Q: The target is bacterial 50S ribosomal protein L30: MLRIKLVKSPIGQNPKNRATTQALGLRKISQVIEKEDTPSVRGMVHAIHHMLQVWDGETLIHDGTKVRKKATRKGRKPSEKRGADK

The starting nanobody, numbered sequentially along its chain: QVQLVESGGGLVQAGGSLRLSCAASGISSKDSFMGWYRQAPGKERELVAGIASSGDYTYYADSVKGRFTISRDNAKNTVYLQMNSLKPEDTAVYYCAAGDLGENGKSYWGQGTQVTVSS

Modelled complex:
């Protein structure tokens, strides 16, 4: 049995990732489901693993909370001019 | 109509190597997950290694990391498991498995191949 927790919102995800989230039966953040360990479930989990925490027994095999978005810098670096750009 | 045909199992000495092959037919390679599960007597079936259709994602059980390598030839719709540094605890029936990621989410299983590692 795999235990699967949704840890990131499906809002803003592409249509394929939203459909995969729905196919797993995940609707809202912090929802936890249990699924049999089958190749179809593993494939779905892989496709959206950045949105999930997944346990195989007691072993955490995916942790979407550790997938960091790179911080967006405010403005451009001074050395990267757009002088000629529009 | 989906067929998974395994080959490469057998008896091998500890420390030895085997290569398993699984040829698939009747399943879309585009949106499929394929892998190898194993089941030893008295144990639950476990995923040993898996690979996504794109080849950009691989999974290995902790017990086999660094020793087993999964690969996929999408042109042949075939998945390989190279098993090195085999140990007696790797003894199990190994099943090729494939998952369709479409609306039906079906899973398909091979008949299994015995791998026996003697000390």
């Amino acid at each position: 049995m795999l235990r699967i927790k949704l840890v990131k919102s499906p809002i803003g995800q592409n249509p394929k990732n939203r459909a995969t989230t729905q196919a797993l039966g995940l609707r809202k953040i912090s929802q936890v489901i249990e699924k049999e360990d089958t190749p179809s479930v593993r494939g779905m989990v892989h496709a959206i693993h950045h949105m999930l925490q997944v346990w195989d027994g007691e072993t955490l095999i995916h942790d979407g909370t550790k997938v960091r978005k790179k911080a967006t810098r405010k403005g451009r670096k001074p050395s990267e001019k757009r002088g000629a750009d529009k | 109509q989906v067929q998974l045909v395994e080959s490469g199992g057998g008896l091998v000495q500890a420390g030895g190597s085997l290569r398993l092959s699984c040829a698939a037919s009747g399943i879309s390679s585009k949106d499929s997950f394929m892998g190898w599960y194993r089941q030893a007597p008295g144990k639950e079936r476990e995923l040993v290694a898996g690979i996504a259709s794109s080849g950009d994602y691989t999974y290995y059980a902790d017990s086999v990391k660094g020793r087993f390598t999964i690969s996929r030839d999408n042109a042949k719709n075939t998945v390989y498991l190279q098993m090195n540094s085999l140990k007696p605890e790797d003894t199990a029936v190994y099943y090729c498995a494939a998952g369709d990621l479409g609306e039906n989410g079906k899973s398909y299983w091979g008949q299994g191949t015995q791998v026996t590692v003697s000390s």

A: Nothing here is measured; all structures and effects on binding are computed predictions.

Q: The first candidate changes the binder's glutamate 103 to proline, in CDR3. True or false: it binds about as well as the starting design?

A: False; it is predicted to bind better. Glu103 has no steady contact, while Pro103 rests against the target's Lys16 and Ala19. That packing, perhaps with a stiffer loop, seems to outweigh the loss of binder Asp31's salt bridge to Lys16. This candidate becomes the parent.

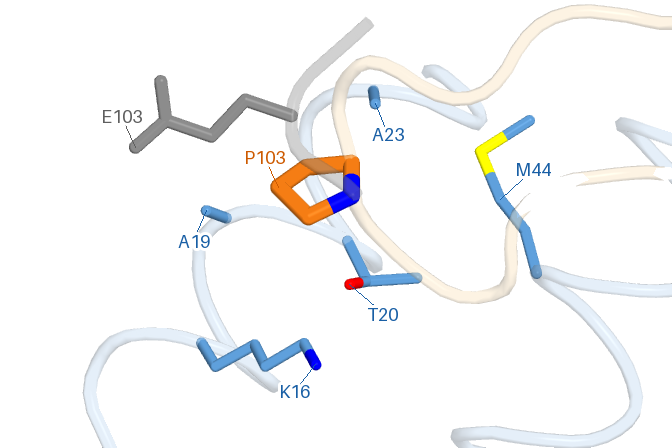
Glutamate 103 to proline, with the old side chain gray, the new one orange and target residues, including Lys16 and Ala19, blue. Only one of the repeated predictions is pictured each time, with dashes for its possible hydrogen bonds; the text goes by what most predictions agree on, which may be fewer bonds.

Q: Does alanine 52 to serine in CDR2, with serine 107 to glycine in CDR3, disrupt association?

A: Yes, severely: no reliable complex is predicted. In the parent, Ala52 lies against target His46, while Ser107 touches target Pro39 and hydrogen-bonds to Ser40, including its backbone. Losing that hydroxyl could be costly, but either mutation may be responsible.

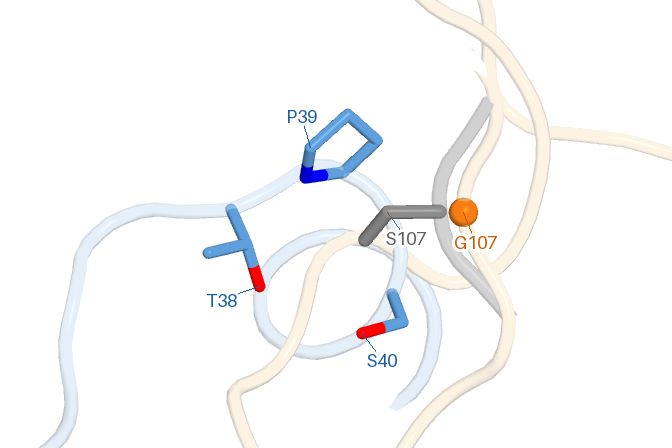
Serine 107 to glycine, overlaid on the parent's pose beside target Thr38, Pro39 and Ser40.

Q: Does phenylalanine 33 to glutamine in CDR1, with leucine 101 to tyrosine in CDR3, favor or disfavor binding?

A: The pair disfavors predicted binding. Gln33 keeps the ring's contacts with target Pro39, Arg42 and Gly43, and Tyr101 extends leucine's reach from Gly43 to target Met44 and Ala47. Binder Arg45 gains a salt bridge to target Glu36, while binder Tyr59 moves from target Ile61 to Arg42. The contacts don't explain the decline.

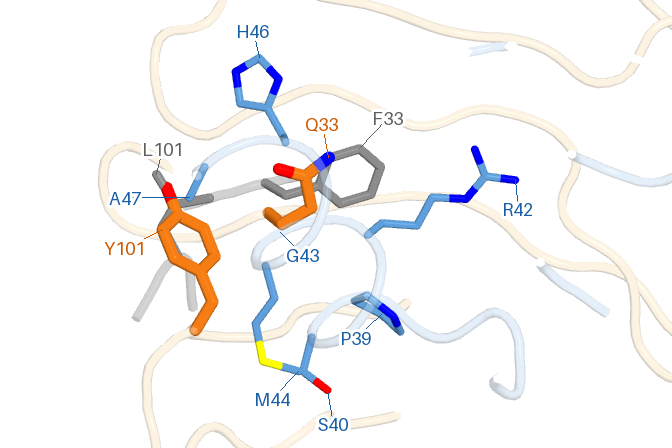
Phenylalanine 33 to glutamine and leucine 101 to tyrosine, with target Pro39, Arg42, Gly43, Met44 and Ala47.

Q: Would I regret ordering proline 103 to phenylalanine?

A: Probably; predicted binding gets worse. The phenylalanine gives up proline's contacts with target Lys16 and Ala19 and only grazes Ala23. The pose shifts, and binder Tyr59 leaves target Ile61. A compact ring seems to suit this spot better.

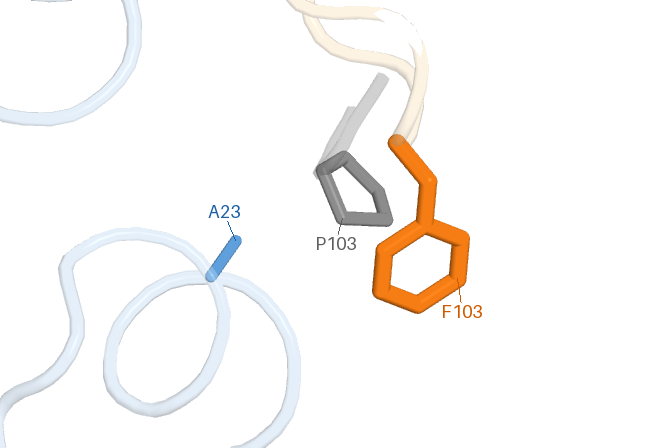
Proline 103 to phenylalanine, with target Ala23.

Q: Take alanine 97 to valine with glycine 99 to glutamate, both in CDR3. Is it true that this candidate binds about as well as the parent?

A: No; it is predicted to bind far worse, with no dependable pose. Ala97 sits against target Pro39, and Gly99 brushes Pro39 and Ser40. Both replacements are larger, so either could crowd this patch.

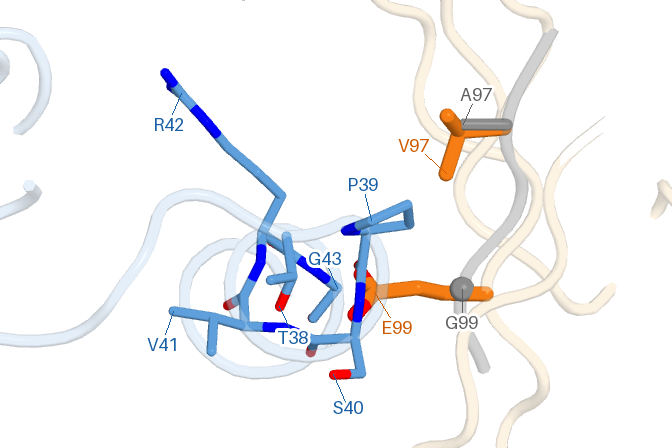
Alanine 97 to valine and glycine 99 to glutamate, overlaid on the parent's pose near target Pro39 and Ser40.

Q: Does phenylalanine 33 to arginine disrupt association?

A: Yes, greatly; the prediction settles on no convincing arrangement. Phe33 covers target Pro39, Arg42 and Gly43. Arginine removes the aromatic surface and would bring positive charge near Arg42, both plausible costs.

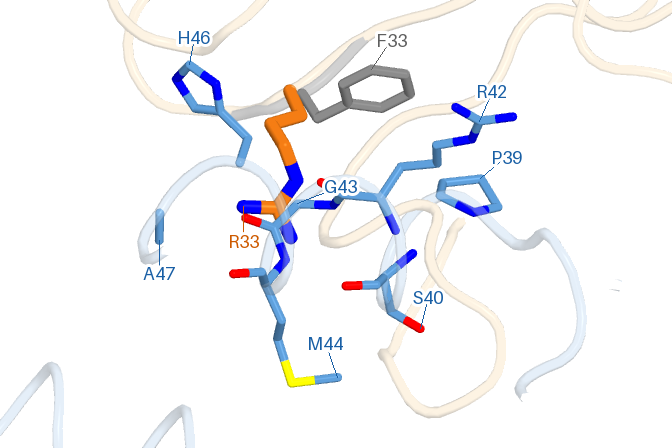
Phenylalanine 33 to arginine, overlaid on the parent's pose near target Pro39, Arg42 and Gly43.

Q: How does tyrosine 57 to proline, in CDR2, affect binding?

A: It disfavors binding in the model. Tyr57 leans on the target's His46 and His62, whereas proline makes no lasting contact. Binder Thr58 picks up His46, but Ala52 loses it, suggesting that proline distorts the loop.

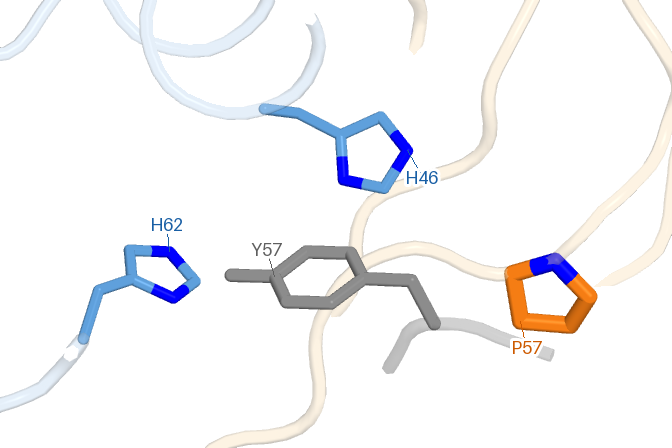
Tyrosine 57 to proline, with target His46 and His62.

Q: Would I regret serine 54 to alanine in CDR2, together with aspartate 100 to glycine in CDR3?

A: No, predicted binding improves. Position 54 has no steady contact either way, and position 100 only skims target Ser40, Gly43 and Met44 before and after. The contacts don't explain the gain or show which mutation deserves credit. Both carry forward into the new parent.

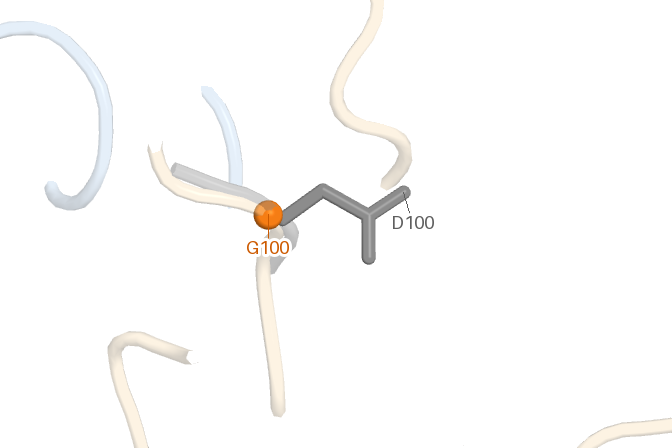
Aspartate 100 to glycine, with no target residue close enough to be drawn.

Q: True or false: alanine 97 to isoleucine leaves binding about the same?

A: False; predicted binding is far worse, and no credible pose emerges. Alanine's methyl group already meets target Pro39, so there is probably no room for a branched side chain. That also fits the earlier candidate containing Val97.

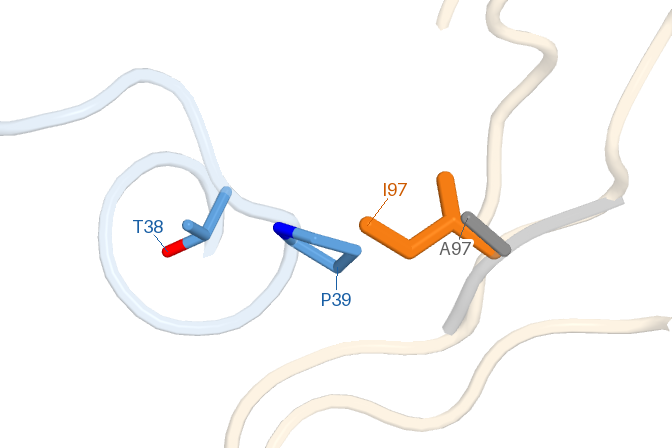
Alanine 97 to isoleucine, overlaid on the parent's pose beside target Thr38 and Pro39.

Q: Does leucine 101 to alanine, with lysine 106 to threonine, both in CDR3, disrupt association?

A: Yes, it is predicted to weaken. Ala101 still touches target Gly43, and Thr106, like the lysine, hardly meets target Ser40. Elsewhere, binder Ser53 loses a hydrogen bond to target His46, and Pro103 comes off target Lys16. These indirect losses may matter, but can't be assigned to one mutation.

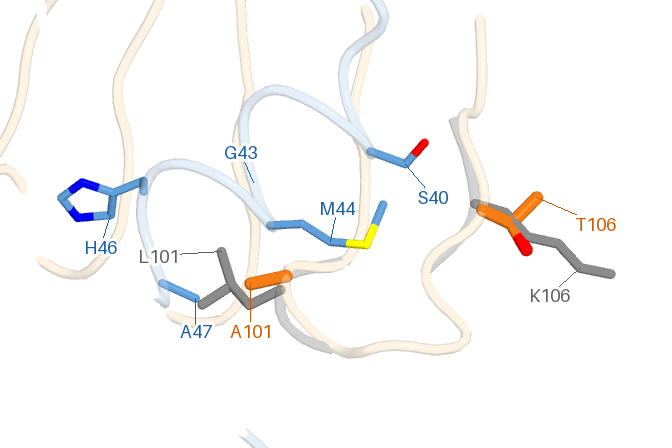
Leucine 101 to alanine and lysine 106 to threonine, with target Ser40 and Gly43.

Q: Does tyrosine 57 to threonine favor or disfavor binding?

A: It favors predicted binding. Thr57 keeps the contact with target His46 but gives up His62. Binder Tyr59 now lies against His62 and hydrogen-bonds to both histidines, dropping an internal bond to Asp56, while binder Ser53 loses its bond to His46. Threonine may make room for Tyr59 without proline's backbone constraint. This is the new parent.

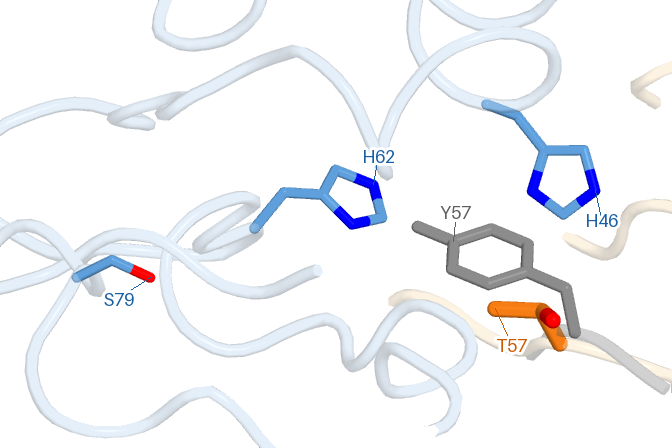
Tyrosine 57 to threonine, with target His46 and His62.

Q: Is serine 107 to isoleucine an order I'd regret?

A: Probably; predicted binding falls sharply, leaving no trustworthy pose. Isoleucine has no hydroxyl to maintain serine's hydrogen bonds with target Ser40, and its bulk may crowd Pro39.

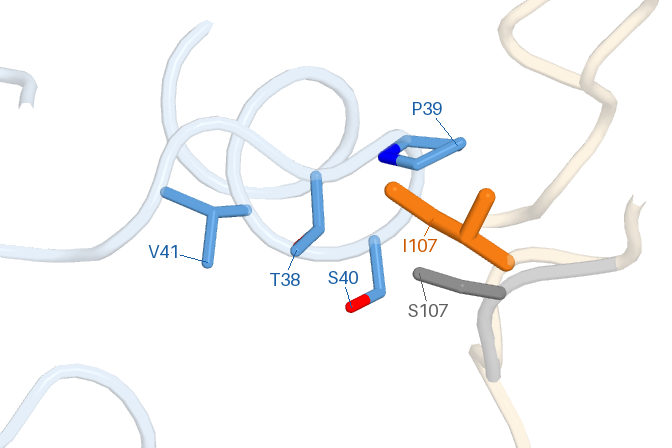
Serine 107 to isoleucine, overlaid on the parent's pose near target Pro39 and Ser40.

Q: With alanine 98 to tyrosine in CDR3, candidate and parent bind about equally. True or false?

A: True, as predicted. Both residues only graze target Pro39, so the ring probably points away from the interface. Binder Leu101 gains contact with target His46, to no clear benefit. The parent keeps Ala98.

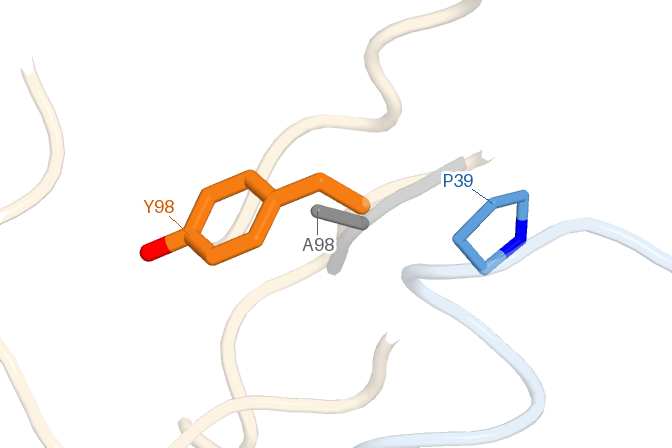
Alanine 98 to tyrosine, with target Pro39.

Q: Does phenylalanine 33 to tyrosine disrupt association?

A: Yes, the model has it weakening. In this parent Phe33 touches target Pro39 and Arg42; tyrosine touches Arg42 and Gly43 instead. Every replacement here adds polarity, so the site seems to prefer a purely nonpolar ring.

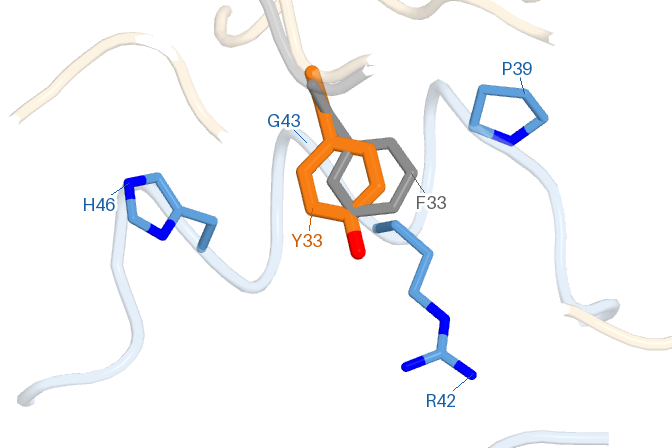
Phenylalanine 33 to tyrosine, with target Pro39, Arg42 and Gly43.

Q: What does serine 107 to leucine do for binding?

A: It strongly disfavors predicted binding, and no reliable complex forms. Like glycine and isoleucine, leucine lacks a side chain that can hydrogen-bond to target Ser40. That shared loss suggests the hydroxyl matters, whatever bulk also costs.

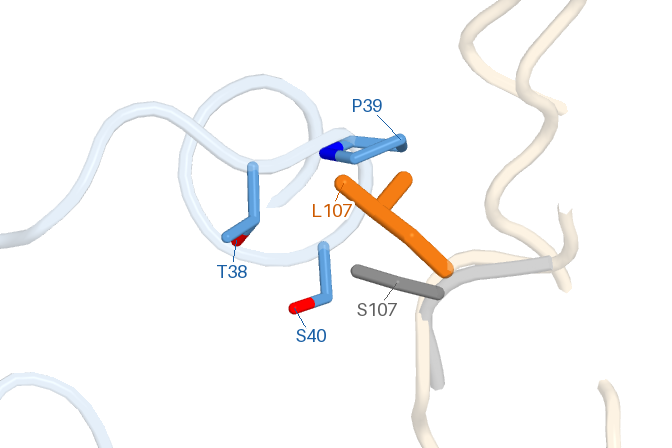
Serine 107 to leucine, overlaid on the parent's pose near target Pro39 and Ser40.

Q: Would I regret glycine 105 to serine, in CDR3?

A: No, binding is expected to improve. Gly105 scarcely reaches target Ser40, while serine hydrogen-bonds to its backbone and nestles against Ser40 and Met44. Binder Leu101 also gains target His46. A small polar side chain seems to fill a gap here, and this candidate becomes the parent.

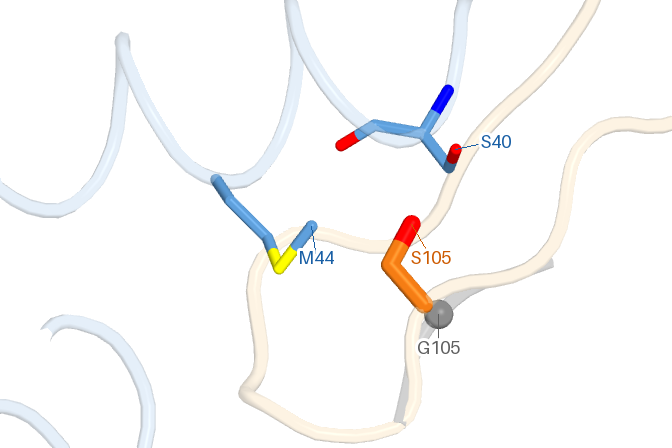
Glycine 105 to serine, with target Ser40 and Met44.

Q: True or false: leucine 101 to tyrosine, on its own, binds about like the parent?

A: True; the predictions are about equal. Both side chains lie on target Gly43 and His46. Binder Trp109 gains target Thr38, while Ser105 loses Met44. This points toward Gln33 as the cost in the earlier pair, though that parent differed. Leu101 stays.

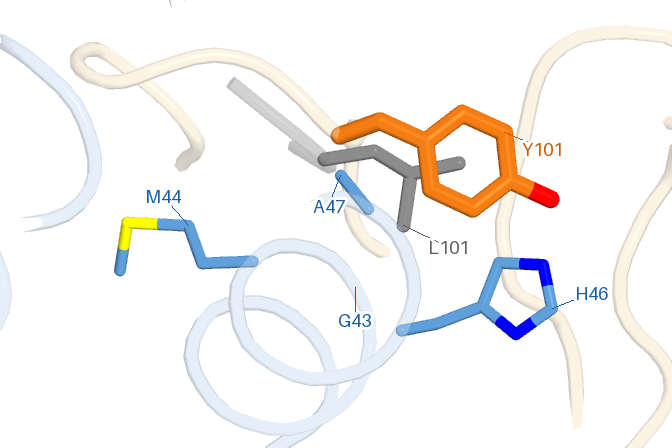
Leucine 101 to tyrosine, with target Gly43, Met44 and His46.

Q: Which design is best overall?

A: The current parent, carrying serine 54 to alanine, tyrosine 57 to threonine, aspartate 100 to glycine, glutamate 103 to proline and glycine 105 to serine. It is predicted to bind far better than the start, with a confidently modelled interface.

Its sequence is: QVQLVESGGGLVQAGGSLRLSCAASGISSKDSFMGWYRQAPGKERELVAGIASAGDTTYYADSVKGRFTISRDNAKNTVYLQMNSLKPEDTAVYYCAAGGLGPNSKSYWGQGTQVTVSS

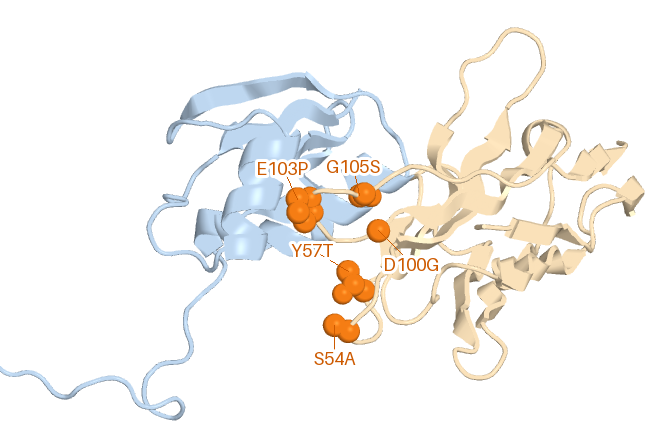
The final complex, with the target pale blue, the binder pale orange and side chains that differ from the start as orange spheres.

Q: What does this target want from a binder?

A: The predictions favor a close fit around target Pro39 and Ser40, at the start of a helix. On the binder, that means nonpolar Phe33 and small Ala97 against Pro39, with Ser105 and Ser107 hydrogen-bonding to Ser40. The framework contributes too, though it was never varied: Tyr37 bonds to target Asp37 and Thr38, Leu47 meets Arg42, and Trp109 meets Pro39.

Farther out, they favor small Thr57 beside Tyr59, which bonds to target His46 and His62, and compact Pro103 against target Lys16 and Ala19. Binder position 101 accepts leucine or tyrosine over target Gly43 and His46. They argue against polar or charged residues at binder position 33, branched bulk at 97, proline at 57, phenylalanine at 103 and losing the hydroxyl at 107.